# A nanobody against an S24 family peptidase from Ileibacterium valens

Target peptidase: MTAKMEDFIKTAVSDQADFAFTLSEPYFEPMLKVGDTVAFKNAKDIEVGEYGIFLIEGKPVLRQKGNGVIRSMNPDVPDHPIDENVICVGKLLGKLYKSPEELLQ

Starting nanobody: QVQLQESGGGLVQAGGSLRLSCAASGRTSNVIAMGWYRQAPGKERELVATITRLGNTSYADSVRGRFTIARDNAKNTVYLQMNSLNPEDTAVYYCNALALGILGGLQPLYWGQGTQVTVSS

Folding the sequences together gives this model.
Amino acid sequence: MTAKMEDFIKTAVSDQADFAFTLSEPYFEPMLKVGDTVAFKNAKDIEVGEYGIFLIEGKPVLRQKGNGVIRSMNPDVPDHPIDENVICVGKLLGKLYKSPEELLQ
Amino acid sequence: QVQLQESGGGLVQAGGSLRLSCAASGRTSNVIAMGWYRQAPGKERELVATITRLGNTSYADSVRGRFTIARDNAKNTVYLQMNSLNPEDTAVYYCNALALGILGGLQPLYWGQGTQVTVSS
């Protein structure tokens, strides 16, 4: 079964998205839950305070950019310095929704 | 599914150069990064280099300055240019693709079958 961007409600987020993925593991809790689909824009870098997908030694992580660090949404995970082992993949744009009910909560 | 085809390995003298290629095919739209790993006999597989869609790169300390990873977006192909090779670079080199799936649970790391690089003294 293949989901496509057209399966989601058209919003400013979906219009800007370069890629998306649906969380199947709890690794991004508490901010994002299993089953959430999140959209990203390709980016070489992002601004401090923004969230993005980074690779740490090849492993994808969702982090917030800080000053000289990337910061986990899990407070038990220490900040990781932005060094030669860290590269940015994309900027988080937001969640995608399949129905108006999800969007309005 | 993503299929990866490596090429370019072989035997080379120390100080020499080789260029590895890895062509990706199949469902490549969700491939967010590609890279190279290597595994020498008796050692664990280690990351060598990674490249993102927009060309951000990262290298292992042991190859920095000697190896260059590059991407040909039109061909869905990544290359590893290996210069100033030494015997410690002898290993099987594996191409790798990282894909993120929209439907969850489709978060695979795809691997090629590997290509041998042997650096003689």

The site centred on hydrophobic strand residues of the target. The binder's CDR1 lay against target F19 and V89, CDR2 against N42 to K44 and I87 to V89, and CDR3 against F21, T22, P60 and the N-terminal segment. Numbering is sequential along each chain and follows no antibody scheme. All structures and binding outcomes here were computed, not measured.

## CDR2 and CDR3 along the target's strands

Mutant 1 combined S58A and G104P. Binder S58 had touched target I87 and hydrogen-bonded to the E84 backbone, while G104 had grazed target T22 and S24. Modelled in complex, the mutant was seemingly a stronger binder than the start. A58 kept only I87, P104 settled on T22, and binder I102 gained target K4. Proline may have stiffened CDR3 usefully, though neither edit was tested alone. Both were carried into the new incumbent.

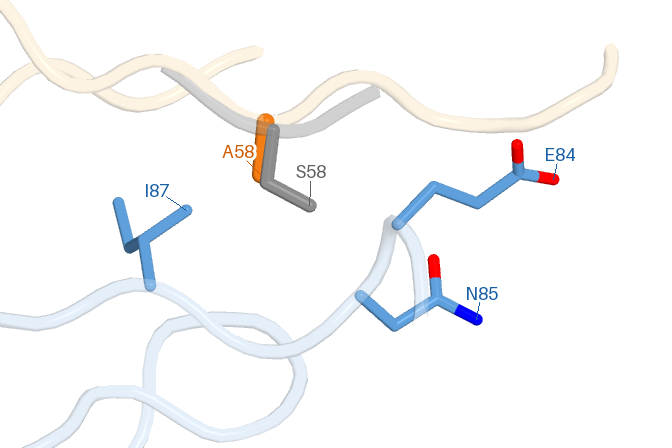
S58A near target E84 and I87, with the old side chain gray, the new one orange and target residues blue. In every panel, a dashed line is a polar contact in that particular model; a bond that most other predictions lack is treated as absent in the text.

Mutant 2 carried R53L, Y59Q and L100M. Binder R53 had skimmed target D18 and N42, Y59 had brushed N85, and L100 had rested on F19, F21 and P60. The edits severely compromised predicted affinity. M100 missed P60, and binder I102 and P104 lost target T37 and T22, respectively. CDR3 may have loosened, but these losses hardly explained so large a drop.

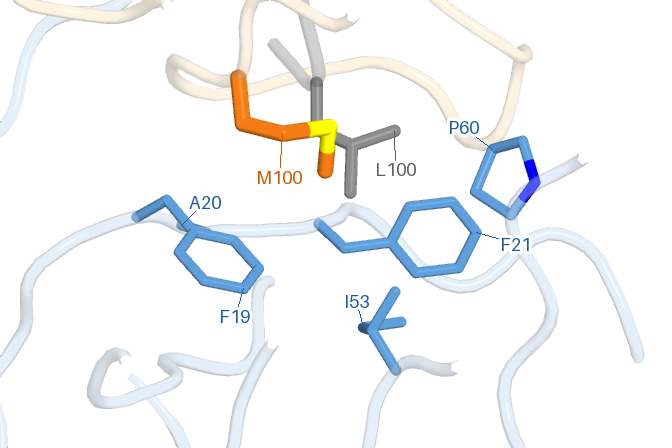
L100M among target F19, F21 and P60.

Mutant 3 made A58S, I102G and Q107F. Binder A58 had touched target I87 and Q107 had touched F21, while I102 had nestled among target A3, K4, M5, F8, A20 and T37. This binder was expected to bind less avidly than the incumbent. S58 regained its E84 bond and F107 reached target I53 and P60, but G102 merely grazed M1. Glycine possibly left the loop too flexible.

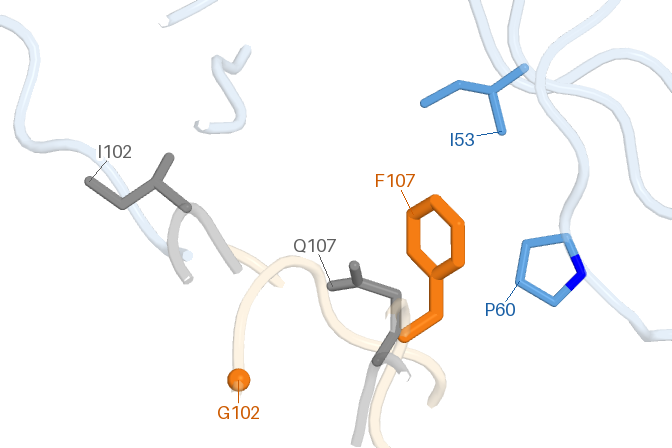
I102G and Q107F with target I53 and P60, the old binder laid onto the new pose.

Mutant 4 paired T50D with L54G. Binder T50 had sat at the edge of target L55 and I87, and L54 had lain across N42, A43 and K44. Against the incumbent, the mutant was computed to bind far more weakly. No reliable complex emerged. Removing the leucine's packing or placing a charge beside hydrophobic residues could have been responsible.

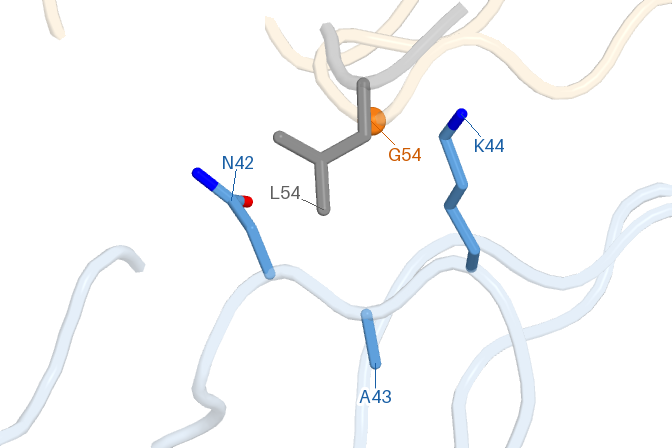
L54G by target N42, A43 and K44, overlaid on the earlier pose.

Mutant 5 introduced Y59K, L98D and P104I. Binder Y59 had brushed target N85, L98 had rested on P60, and P104 on T22. In predicted binding, this was a long step backward. Its placement was uncertain, but aspartate would plausibly suit the nonpolar surface around P60 poorly, and the proline's constraint was also gone.

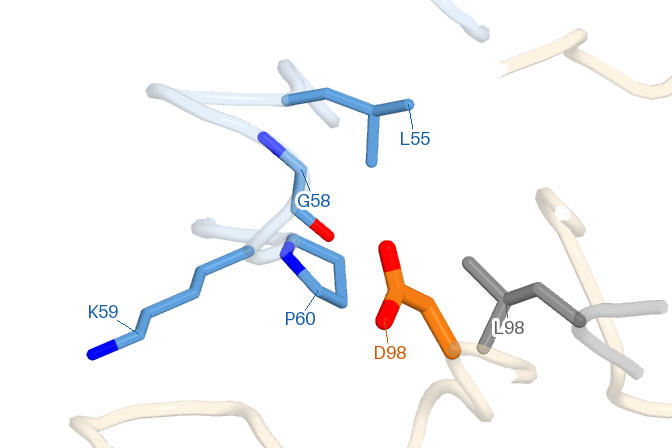
L98D near target L55 and P60.

Mutant 6 brought L54F, I102V and L103K. Binder L54 had covered target N42 to K44, I102 had tucked against the N-terminal segment, and L103 had touched T2. With these edits, recognition was predicted to deteriorate sharply. No trustworthy contacts were available to explain it, although phenylalanine may have fitted badly where leucine had lain.

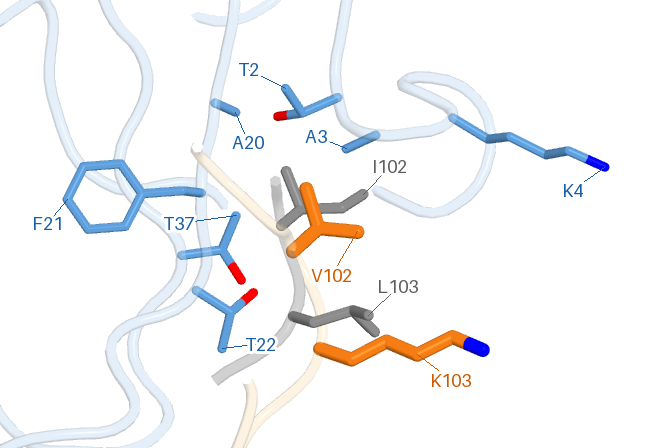
I102V and L103K near target T2, A3, K4 and T22.

## The hydrophobic face from target F19 to I87

Mutant 7 combined I32Y, A58G and L103N. Binder I32, in CDR1, had bridged target F19 and V89, while A58 had met I87 and L103 had met T2. The modelled mutant appeared to be a much weaker binder. Y32 kept only V89, G58 scarcely reached I87, and N103 stayed on T2. Thinner hydrophobic packing was a likely cause.

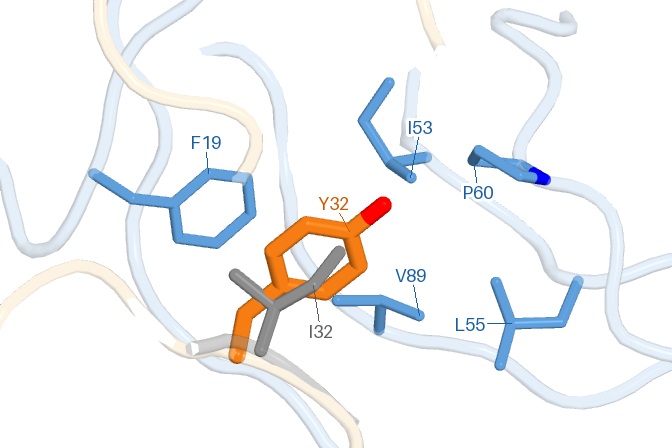
I32Y near target F19 and V89.

Mutant 8 made T50W and T57V in CDR2. Both threonines had grazed target I87, and T50 also L55. The pair badly compromised computed affinity. The binder could not be placed with confidence; perhaps tryptophan was too large for the gap.

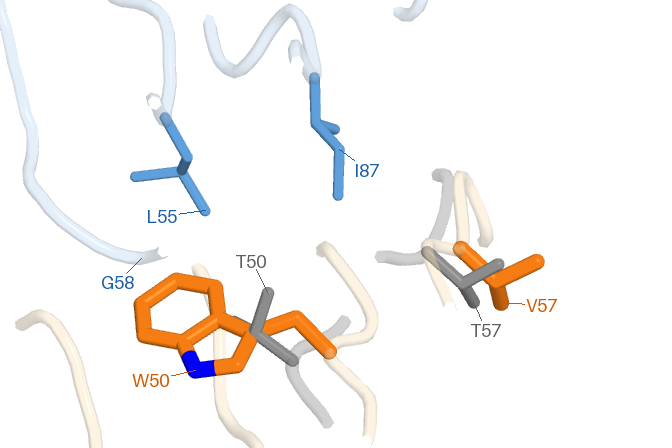
T50W and T57V near target L55 and I87.

Mutant 9 paired L100F with I102V. Binder L100 had touched target F19, F21 and P60, and I102 had met the N-terminal segment while its backbone bonded to T22. This binder was expected to bind about as avidly as the incumbent. F100 added target I53, whereas V102 gave up M5, A20 and the T22 bond. Gain and loss may have cancelled, and neither edit was kept.

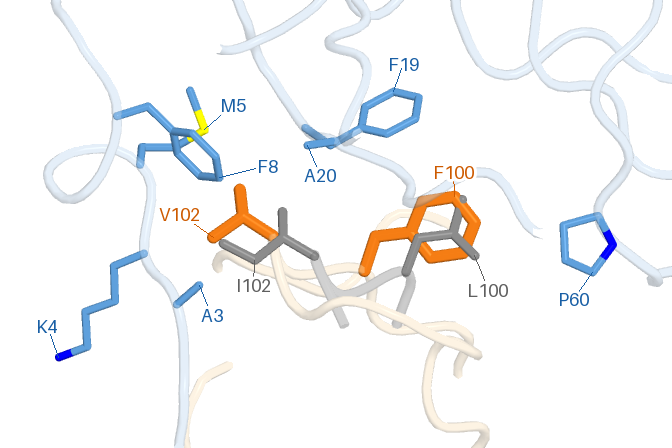
L100F and I102V among target M5, F8, F19 and P60.

Mutant 10 carried L54I, T57Y and L98F. Binder L54 had spanned target N42 to K44, T57 had skimmed I87, and L98 had pressed on P60. Compared with the incumbent, it bound far more weakly in the prediction. No dependable pose resulted. The replacements were largely hydrophobic, so shape or bulk seemed a likelier problem than polarity.

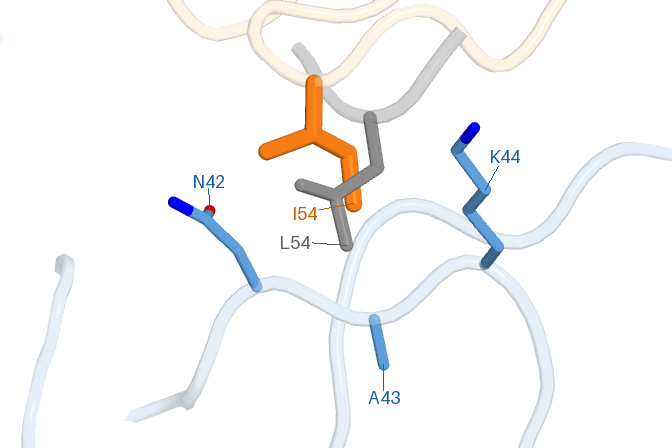
L54I beside target N42, A43 and K44.

Mutant 11 introduced T52I, L100K and G101V. Binder T52 had leaned on target I87, L100 on F19, F21 and P60, and G101 had brushed A20 to T22. For computed binding, this was a major setback. The complex was unresolved, but burying lysine among aromatic rings or crowding the strand with valine could have been costly.

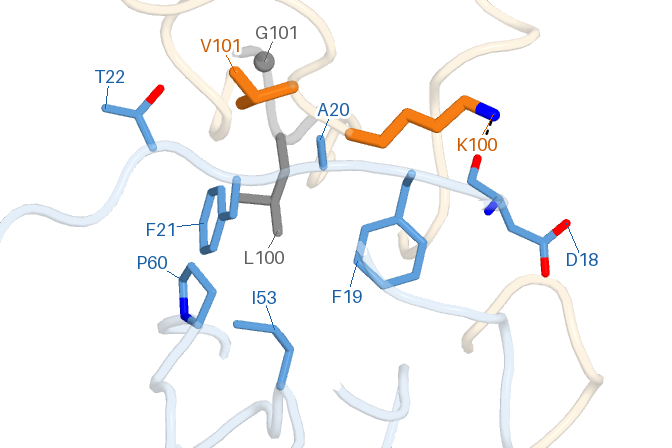
L100K and G101V near target F19, F21 and T22.

## The target's N-terminus and exposed backbone

Mutant 12, still built on mutant 1, made I102S, L106E and Q107F. Binder I102 had packed against the target's N-terminal segment, L106 had lacked a steady partner, and Q107 had touched F21. With these edits, recognition was predicted to improve. S102 hydrogen-bonded to the target M1 backbone, E106 grazed F21, and F107 covered F21, I53 and P60. Binder P104 gained target S24 and G105 made a backbone bond with T22, although I32 lost F19. Aromatic packing and new hydrogen bonds probably outweighed the lost isoleucine; F107 had not sufficed in mutant 3. This became the incumbent.

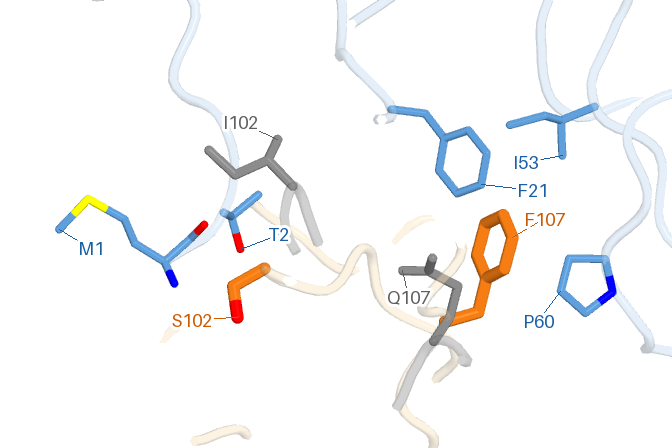
I102S and Q107F with target M1, F21, I53 and P60, the old binder laid onto the new pose.

Mutant 13 paired N56E with G105D. Binder N56 had hydrogen-bonded to the backbone of target K44 and C88, and G105 to that of T22. In the model, the mutant seemed a far weaker binder. It had no convincing pose. Glutamate cannot donate hydrogen bonds as asparagine's amide does, and aspartate may have distorted the loop at the glycine.

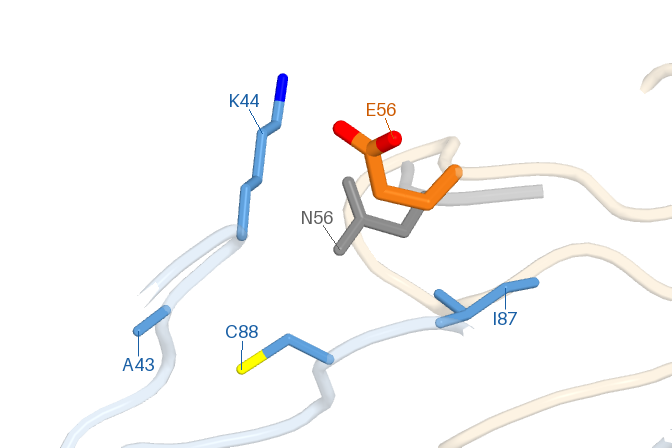
N56E near target K44, I87 and C88.

Mutant 14 combined T57A, L100Y and L103R. Binder T57 had skimmed target I87, L100 had by now packed only on F19, and L103 had no lasting contact. The edits boosted predicted affinity. Y100 spread over target A3, M5, F19 and A20, while A57 and R103 only brushed I87 and T22, respectively. In CDR1, N30 bonded to the target A3 backbone, and R27 reached T2, though close to the like-charged K4. Tyrosine may have linked the strand and the N-terminal segment, but its share was not isolated. All three edits entered the incumbent.

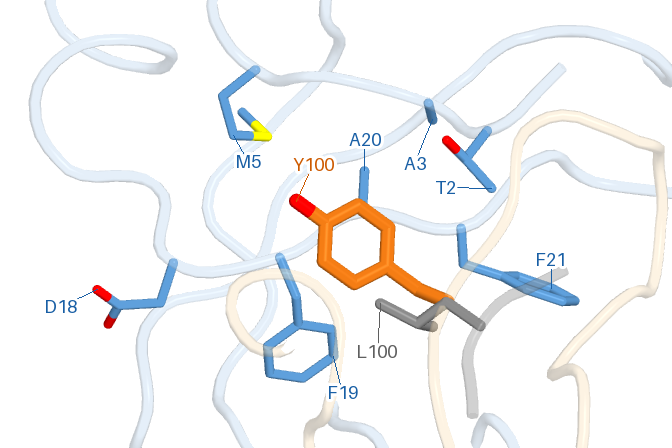
L100Y among target A3, M5, F19 and A20.

## CDR1 and its neighbours

Mutant 15 carried I32D and L54H. Binder I32 had again bridged target F19 and V89, and L54 had covered N42 to K44. This binder was expected to bind far less avidly than the incumbent. Its contacts could not be established, but both edits put polar groups where aliphatic side chains had packed, a plausible penalty.

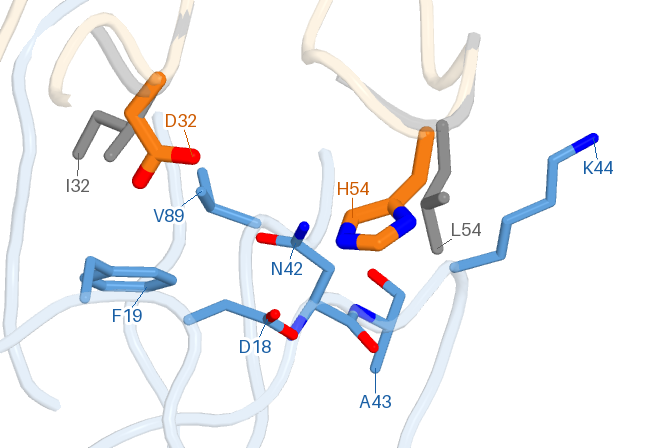
I32D and L54H near target F19, V89 and N42 to K44, overlaid on the earlier pose.

Mutant 16 made R27H and R53N. Binder R27 had touched target T2 and K4 and bonded to the A3 backbone; R53 had bonded to N42 and the D18 backbone. Mutant and incumbent were computed to bind about equally. H27 kept only T2, and N53 scarcely met N42. The arginines' bonds may have been worth little, or relief of repulsion from K4 may have offset their loss. The incumbent stayed.

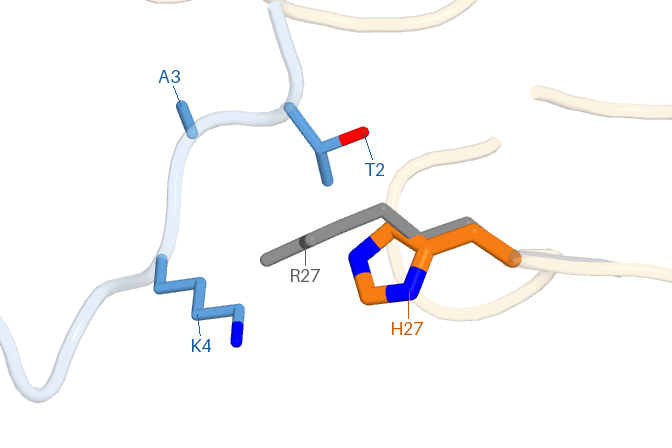
R27H beside target T2, A3 and K4.

Mutant 17 introduced A33F, L54I and Y100F. Binder A33 had grazed target L55, L54 had lain on N42 to K44, and Y100 on A3, M5, F19 and A20. In predicted binding, this was a large step backward. No credible complex was obtained. Crowding at position 33, altered branching at 54 and the missing hydroxyl at 100 all remained possible causes.

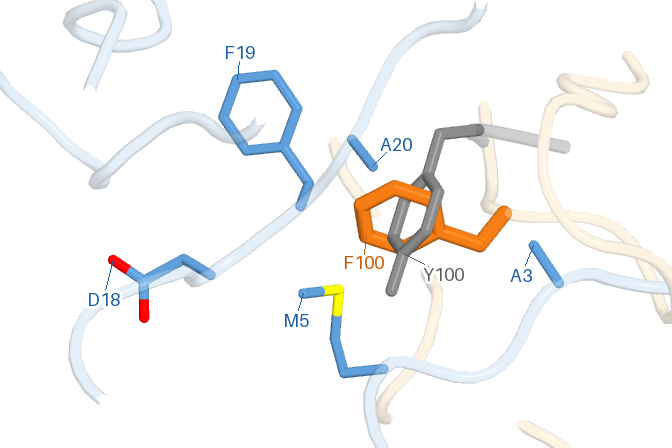
Y100F near target A3, M5 and F19, overlaid on the earlier pose.

## The whole interface

The best design was mutant 14, predicted to bind far better than the start. It carried T57A, S58A, L100Y, I102S, L103R, G104P, L106E and Q107F.

Final nanobody: QVQLQESGGGLVQAGGSLRLSCAASGRTSNVIAMGWYRQAPGKERELVATITRLGNAAYADSVRGRFTIARDNAKNTVYLQMNSLNPEDTAVYYCNALAYGSRPGEFPLYWGQGTQVTVSS

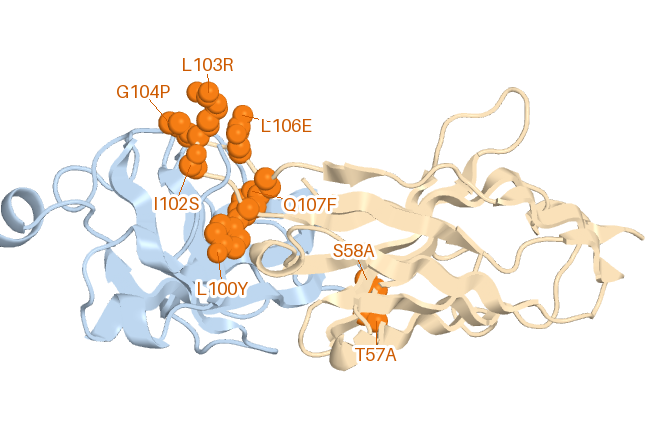
The final complex, with the target pale blue, the binder pale orange and side chains that differ from the start as orange spheres.

The predictions favored well-fitted hydrophobic cover of the target's strands: binder I32 on target F19 and V89, L98 on P60, and small T52 and A58 on I87. In CDR3 they favored aromatic rings, with Y100 between target F19 and the N-terminal segment and F107 over F21, I53 and P60. Binder N56, S102 and G105 supplied hydrogen bonds to the target's backbone, and P104 packed on T22 and S24. Leucine appeared best at binder position 54, against target N42 to K44, whereas the arginines at 27 and 53 seemed replaceable together.

The predictions disfavored mutants with charges at binder positions 32, 50, 56, 98, 100 or 105, large rings at 32, 33, 50, 54 or 98, or glycine at 54, 58 or 102. Because every mutant combined edits, these preferences for individual positions remained inferences.